# Shaping a minibinder against Legionella FlgB

A lone cysteine sits among helical leucines and alanines in the binding site on FlgB, a flagellar basal body rod protein from Legionella. An 85-residue minibinder with three helices is modelled against this surface. All structures and binding effects here are computed, and none is measured.

Target sequence: MNKDLTIECLRLALDTGLMRQTAIANNIANANTQDYQAMEVNFEQQLRNLDSSATTDSLQTVKPFYQTSDSSALDEQIALSVKNATHYRALIKGLNQKLAIMKLALHGNNQS

Starting binder: SKDKDKDKEISDEEAEEIIKEAEKIVKKKIKKIKKLAEKGKDEELEEEYEIIVILIIMLIDLLEKTNNPELRKKIKNLLLQLIAL

Modelled complex:
Amino acid sequence: MNKDLTIECLRLALDTGLMRQTAIANNIANANTQDYQAMEVNFEQQLRNLDSSATTDSLQTVKPFYQTSDSSALDEQIALSVKNATHYRALIKGLNQKLAIMKLALHGNNQS
Amino acid sequence: SKDKDKDKEISDEEAEEIIKEAEKIVKKKIKKIKKLAEKGKDEELEEEYEIIVILIIMLIDLLEKTNNPELRKKIKNLLLQLIAL
Repeated sequence: MNKDLTIECLRLALDTGLMRQTAIANNIANANTQDYQAMEVNFEQQLRNLDSSATTDSLQTVKPFYQTSDSSALDEQIALSVKNATHYRALIKGLNQKLAIMKLALHGNNQS
Repeated sequence: SKDKDKDKEISDEEAEEIIKEAEKIVKKKIKKIKKLAEKGKDEELEEEYEIIVILIIMLIDLLEKTNNPELRKKIKNLLLQLIAL
């Protein structure tokens, strides 16, 4: 068992959130740009590559990527921006709570 | 559960049951979060995402207790859906 897996997963989620913020910002900035193709963050191909090998390394290999998006409406992108920011704040809060619990466990027991 | 320490592992049947419940919750949260974001209900949206983070932590704990590769794949799929949400 490895409690670093929680931090690893939360890091992936935060990285995904930052990529989404970038994609959304570009979509908003280019809402009136004629040849601009809206972008979104996806890792469905990484989901299909999650395989039955027994191990913990699959989450470490999951990397989100940018792809073209069918959705480019400005109001929709603004709503997505709020949603993404809210998710990001919750992830930070969860990570901070996890780190605080780990600090208590280290200080509450004699080290080694 | 043959060579496993029962204190640290759960049976495939227990894990599968938890996974099925988590799948139902994730589908409902996807829909609810989308609607809350579109309606600008920021406080409710924040509460839902706090629940999402709790689900992530719970699923990671389940993943660490589950050895069956097919069940681990389902858990990883749910985790990625929650991250992408």

Each mutant is compared with its parent, the best design so far. Substitutions are always in the binder, and target residues are identified as such.

## The face of helix 2

V53Y/K73A ranks worse than the starting design. V53, on helix 2, rests against target A90 and L91, while K73, on helix 3, only grazes target L50. Tyrosine may be too large for the valine's place, but the mutant has no reliable pose and either substitution could be responsible.

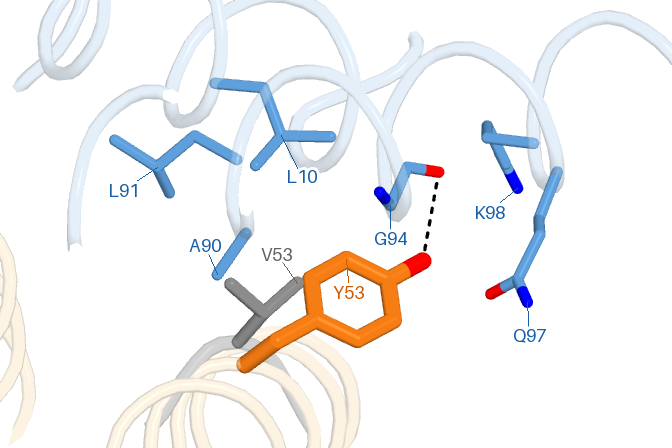
V53Y near target A90, L91 and G94, with the old side chain gray, the new one orange and target residues blue. Throughout, dashed lines are the polar contacts of just the one model drawn; the text counts only contacts that most of the models share.

I56Q comes out behind in the prediction. I56 lightly touches target C9, L10 and L91. The glutamine cannot be placed with confidence, but its amide would probably lack hydrogen-bond partners among these nonpolar neighbours.

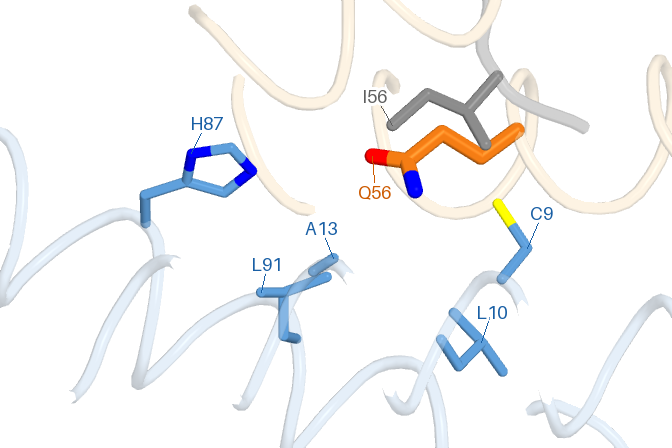
I56Q beside target C9, L10 and L91.

E46D ranks about the same and is not kept. E46 lies against target T86, and aspartate retains its charge with one less methylene. That reach seems unimportant here, though the mutant's pose is uncertain.

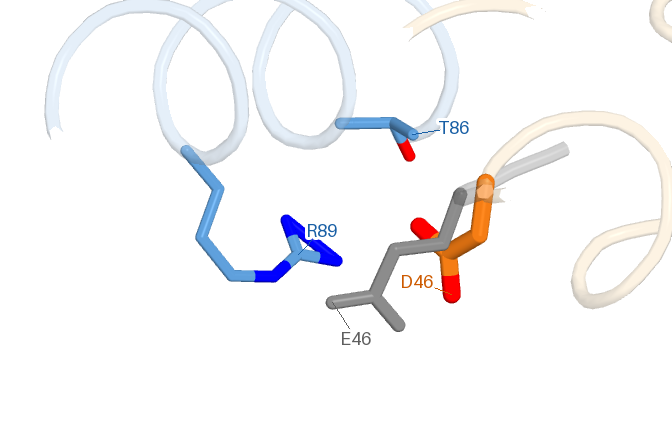
E46D with target T86 and R89.

L63F is predicted to improve binding and becomes the parent. The leucine only brushes target L5, whereas phenylalanine packs against both L5 and D57 of FlgB, suggesting that the ring fills space beyond the leucine's reach. Elsewhere, V53 gains contact with target G94, and E50 loses its salt bridge to target K93.

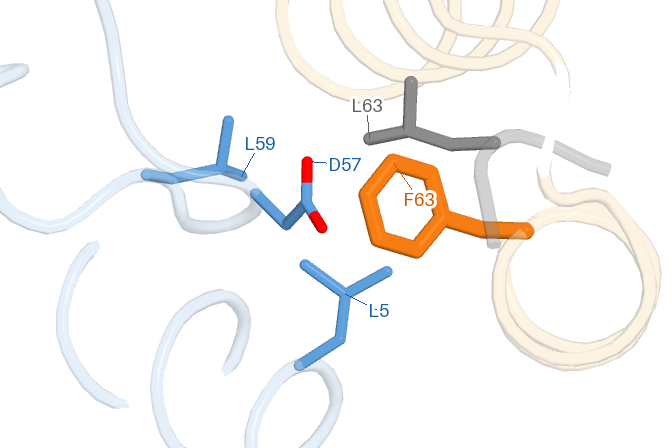
L63F with target L5, D57 and L59.

## Position 49 and the end of helix 3

Y49S/L80W ranks far worse. In the parent, Y49 of helix 2 lies across target K83, T86 and H87, and L80 of helix 3 sits among target F43, L47, L59 and V62. Serine may leave a gap and tryptophan may crowd its patch, but no dependable pose emerges and the effects cannot be separated.

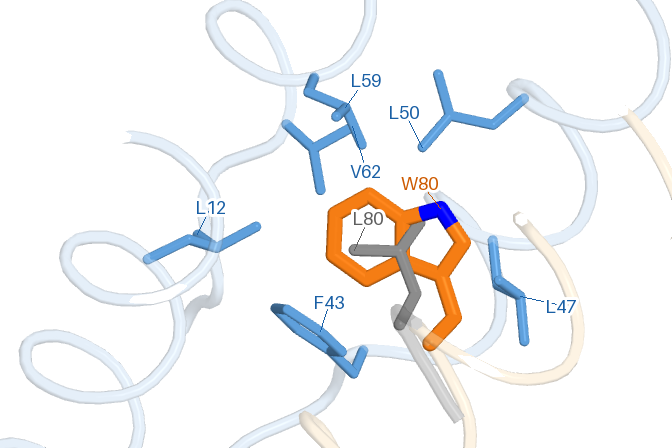
L80W among target F43, L47, L59 and V62.

I83L is a much poorer predicted binder. I83 contacts target C9 and L12 and makes a backbone hydrogen bond to target H87. Leucine is the same size but branches farther from the backbone, so it may fit poorly in this parent's arrangement. Its own contacts are unresolved.

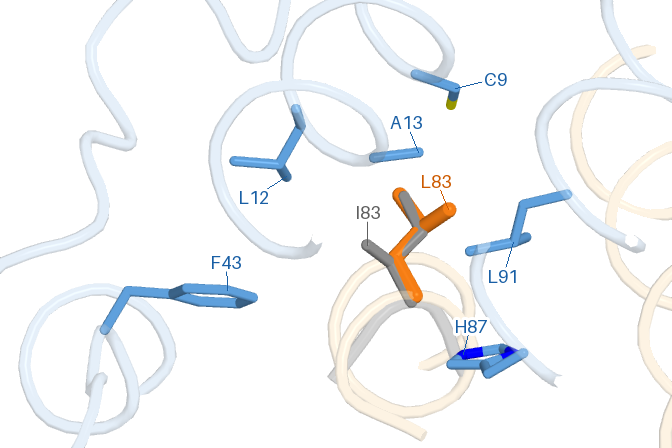
I83L, laid onto the parent's pose, near target C9, L12 and H87.

L82T falls far behind in the prediction. L82 engages the target through a backbone hydrogen bond to FlgB H87, which threonine could also make, so the contacts do not explain the loss. The mutant has no trustworthy pose, and threonine's lower helix propensity is one possible cause.

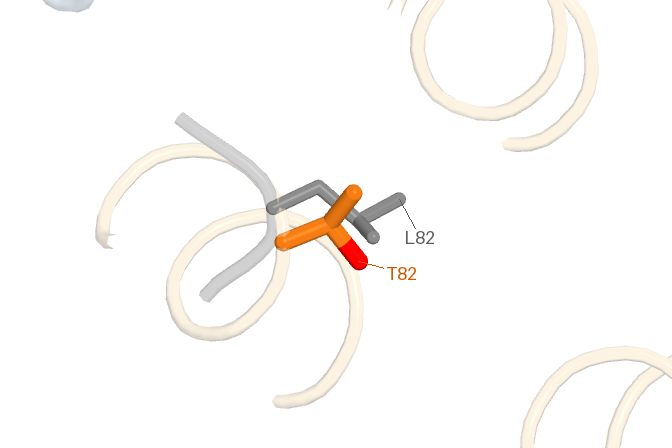
L82T, with no target residue close enough to be drawn.

Y49K/M58K is predicted to impair binding severely, and its placement is uncertain. Lysine at 49 replaces a broad ring with a positive charge near target K83. M58, also on helix 2, has no steady target contact, so any harm there may come through the binder's own fold.

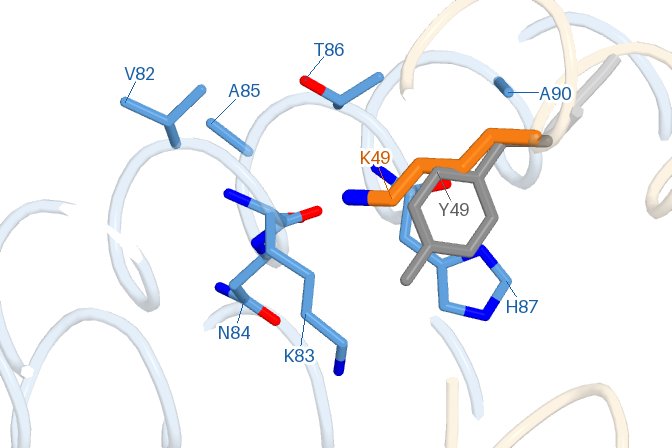
Y49K, overlaid on the parent's pose, with target K83, T86 and H87.

Y49P/I83L ranks far worse and gives no reliable complex. Proline removes the ring that covers target K83, T86 and H87 and is likely to distort helix 2. However, I83L alone already costs this parent heavily, leaving proline's share unknown.

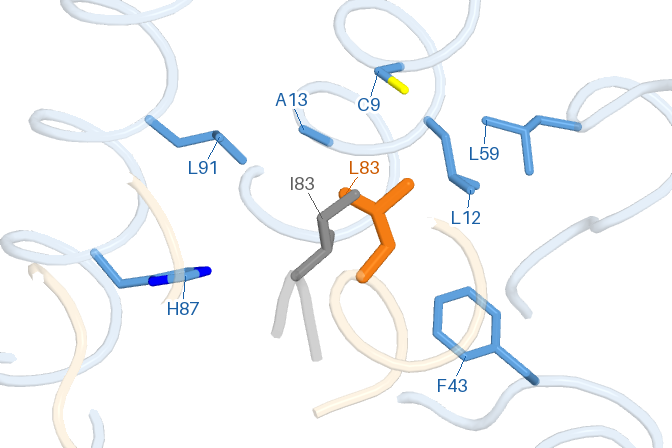
I83L from this pair, near target C9, L12 and F43.

## Helix 1 and the face of helix 3

A37V/K76L comes out far ahead in the prediction, and both substitutions carry forward. On helix 1, V37 keeps the alanine's contact with target K83 and adds target A79. On helix 3, K76 hydrogen-bonds to the backbone of target T56 and touches target L59. L76 gives up that bond and packs against target L5 and the stretch from T56 to L59. K73 and N77 also gain hydrogen bonds to the target. Broader nonpolar packing plausibly helps, though neither substitution can be credited alone.

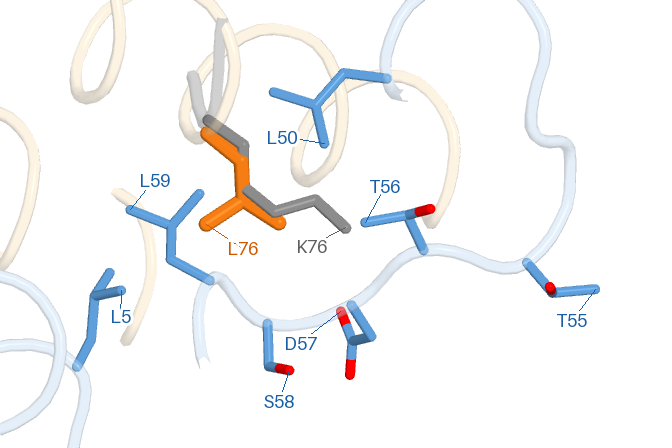
K76L with target L5, T56, D57, S58 and L59.

L80I/I83L ranks better and becomes the parent. The binder shifts on FlgB. L80 contacts target F43, Q46, L47, L50 and V62, whereas I80 meets target E44, L47 and R48. Position 83 leaves target C9, L12 and A13 for L47, and binder E46 and E50 gain salt bridges to target R89 and K93, respectively. Leucine at 83, so costly earlier, may be accommodated by the new pose, through L80I, the inherited A37V/K76L, or both.

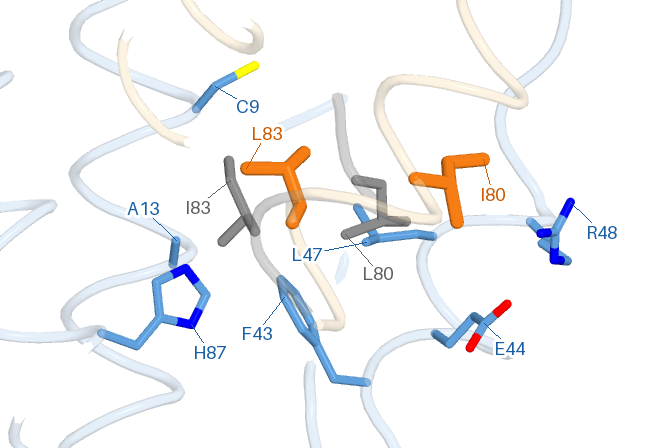
L80I and I83L with target C9, F43, E44, L47 and R48.

## Along helix 2

E64Q leaves predicted binding about unchanged, and the parent stays. Glutamate and glutamine both lean on target L5, which suggests that this contact does not depend on the charge.

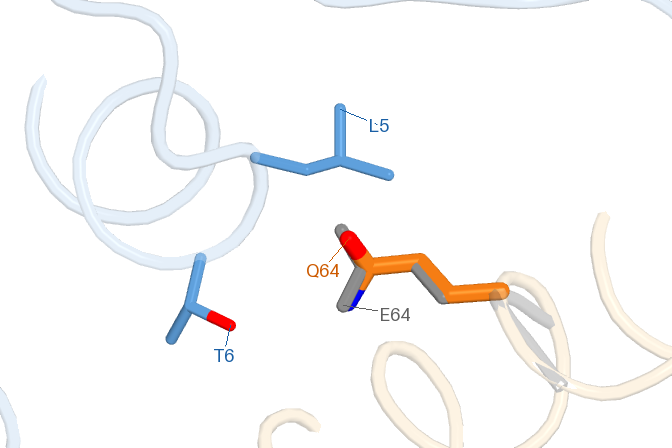
E64Q next to target L5 and T6.

Y49M is expected to be a stronger binder and is kept. Methionine touches the same target residues as tyrosine: K83, T86 and H87. Meanwhile L83 moves from target L47 to C9, A84 gains target F43, and L82 gains a backbone hydrogen bond to target H87, although the bridge from E46 to target R89 is lost. A flexible nonpolar chain may preserve the packing while letting helix 3 settle.

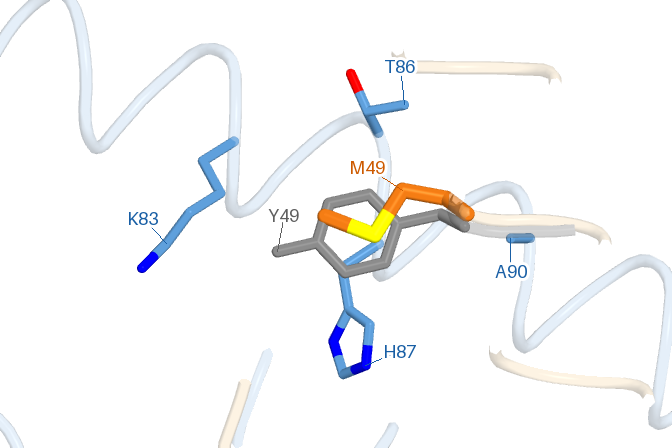
Y49M against target K83, T86 and H87.

## The binder's C-terminus and the flanking contacts

N77W/L85R ranks far worse. N77, on helix 3, hydrogen-bonds to target R48, while tryptophan instead lies against target L47 and D51. The terminal L85 packs against target H87 and makes a backbone hydrogen bond to target K83. Arginine has only a backbone bond to target H87, and the pose shifts. Either the lost polar bond or the lost leucine packing could contribute.

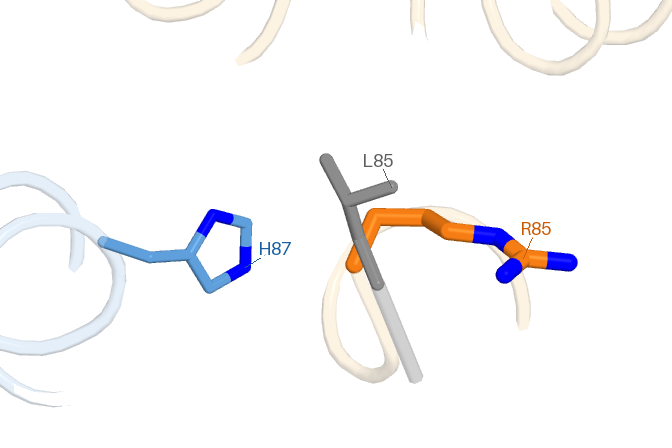
L85R beside target H87.

L45T/L83F is expected to be a much weaker binder. L45 of helix 2 touches target T86, and L83 touches target C9. Threonine offers less nonpolar surface and phenylalanine may be too bulky, but without a credible pose both explanations are tentative.

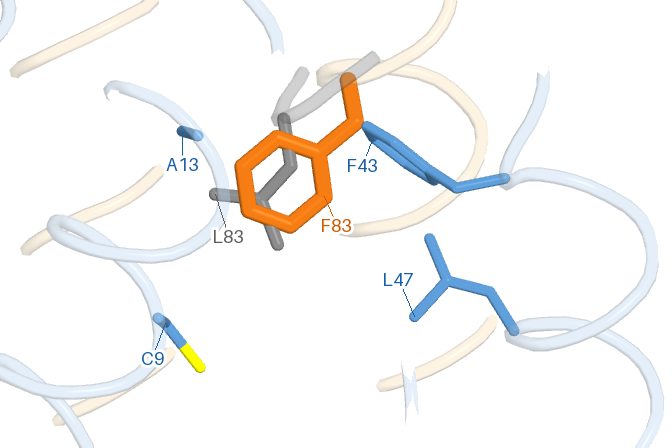
L83F with target C9, A13, F43 and L47.

R72K comes out about level in the prediction and is not kept. Lysine preserves this helix 3 position's packing against target S52 but loses the arginine's hydrogen bond to that residue's backbone, while F63 also reaches target S52. The bond appears dispensable, or its loss is offset.

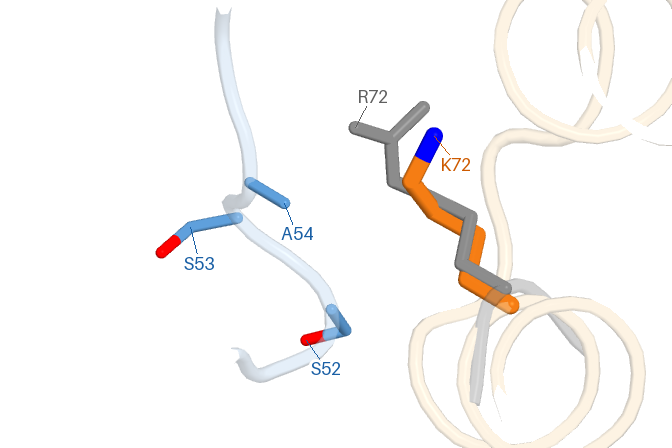
R72K along target S52, S53 and A54.

V37F/M49T is a far poorer predicted binder. V37 sits against target A79 and K83, and M49 spans target K83, T86 and H87. The new contacts are uncertain, but a large ring may crowd the first site and a short threonine may underfill the second.

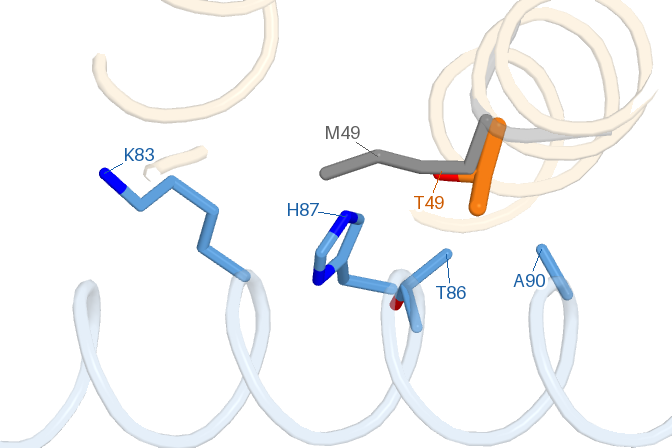
M49T, placed on the parent's pose, with target K83, T86 and H87.

## The whole interface

The best design carries A37V/Y49M/L63F/K76L/L80I/I83L. It ranks far better than the start, and its interface is predicted with confidence.

Final binder: SKDKDKDKEISDEEAEEIIKEAEKIVKKKIKKIKKLVEKGKDEELEEEMEIIVILIIMLIDLFEKTNNPELRKKILNLLIQLLAL

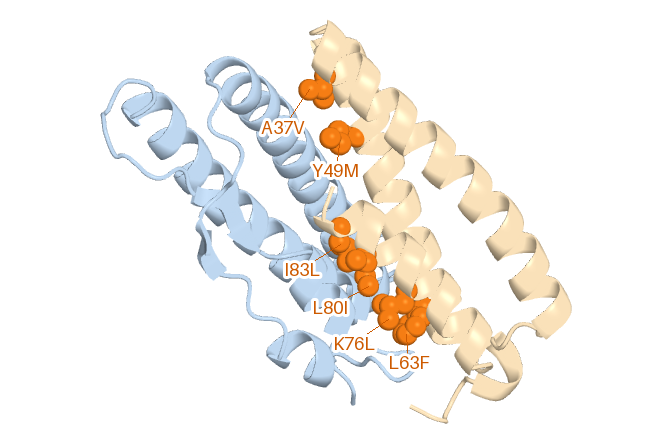
The final complex, with the target pale blue, the binder pale orange and side chains that differ from the start as orange spheres.

The predictions favor a mostly nonpolar binder face with closely fitted side chains. Against the target helix from A79 to K93, they favor valine at 37 and 53, leucine at 45 and a long, flexible methionine at 49, with binder E46 and E50 pairing with target K93. Around target L5, T6 and C9, they favor isoleucines at 57 and 60, an aromatic ring at 63 and a medium aliphatic residue at 83, whose preferred branching appears to depend on the surrounding design.

On helix 3, the favored design sets L76 and I80 against the target stretch from L47 to D51, with N77 hydrogen-bonded to target R48. Binder residues 82, 84 and 85 add backbone bonds to target H87, R20 and K83. Conservative polar substitutions at 46, 64 and 72 make little predicted difference.

The predictions disfavor glutamine at 56 and threonine at 82. On the less direct evidence of paired substitutions, they also argue against large aromatics at 37, 53, 77, 80 and 83, arginine at 85, and short, charged or helix-breaking residues at 49.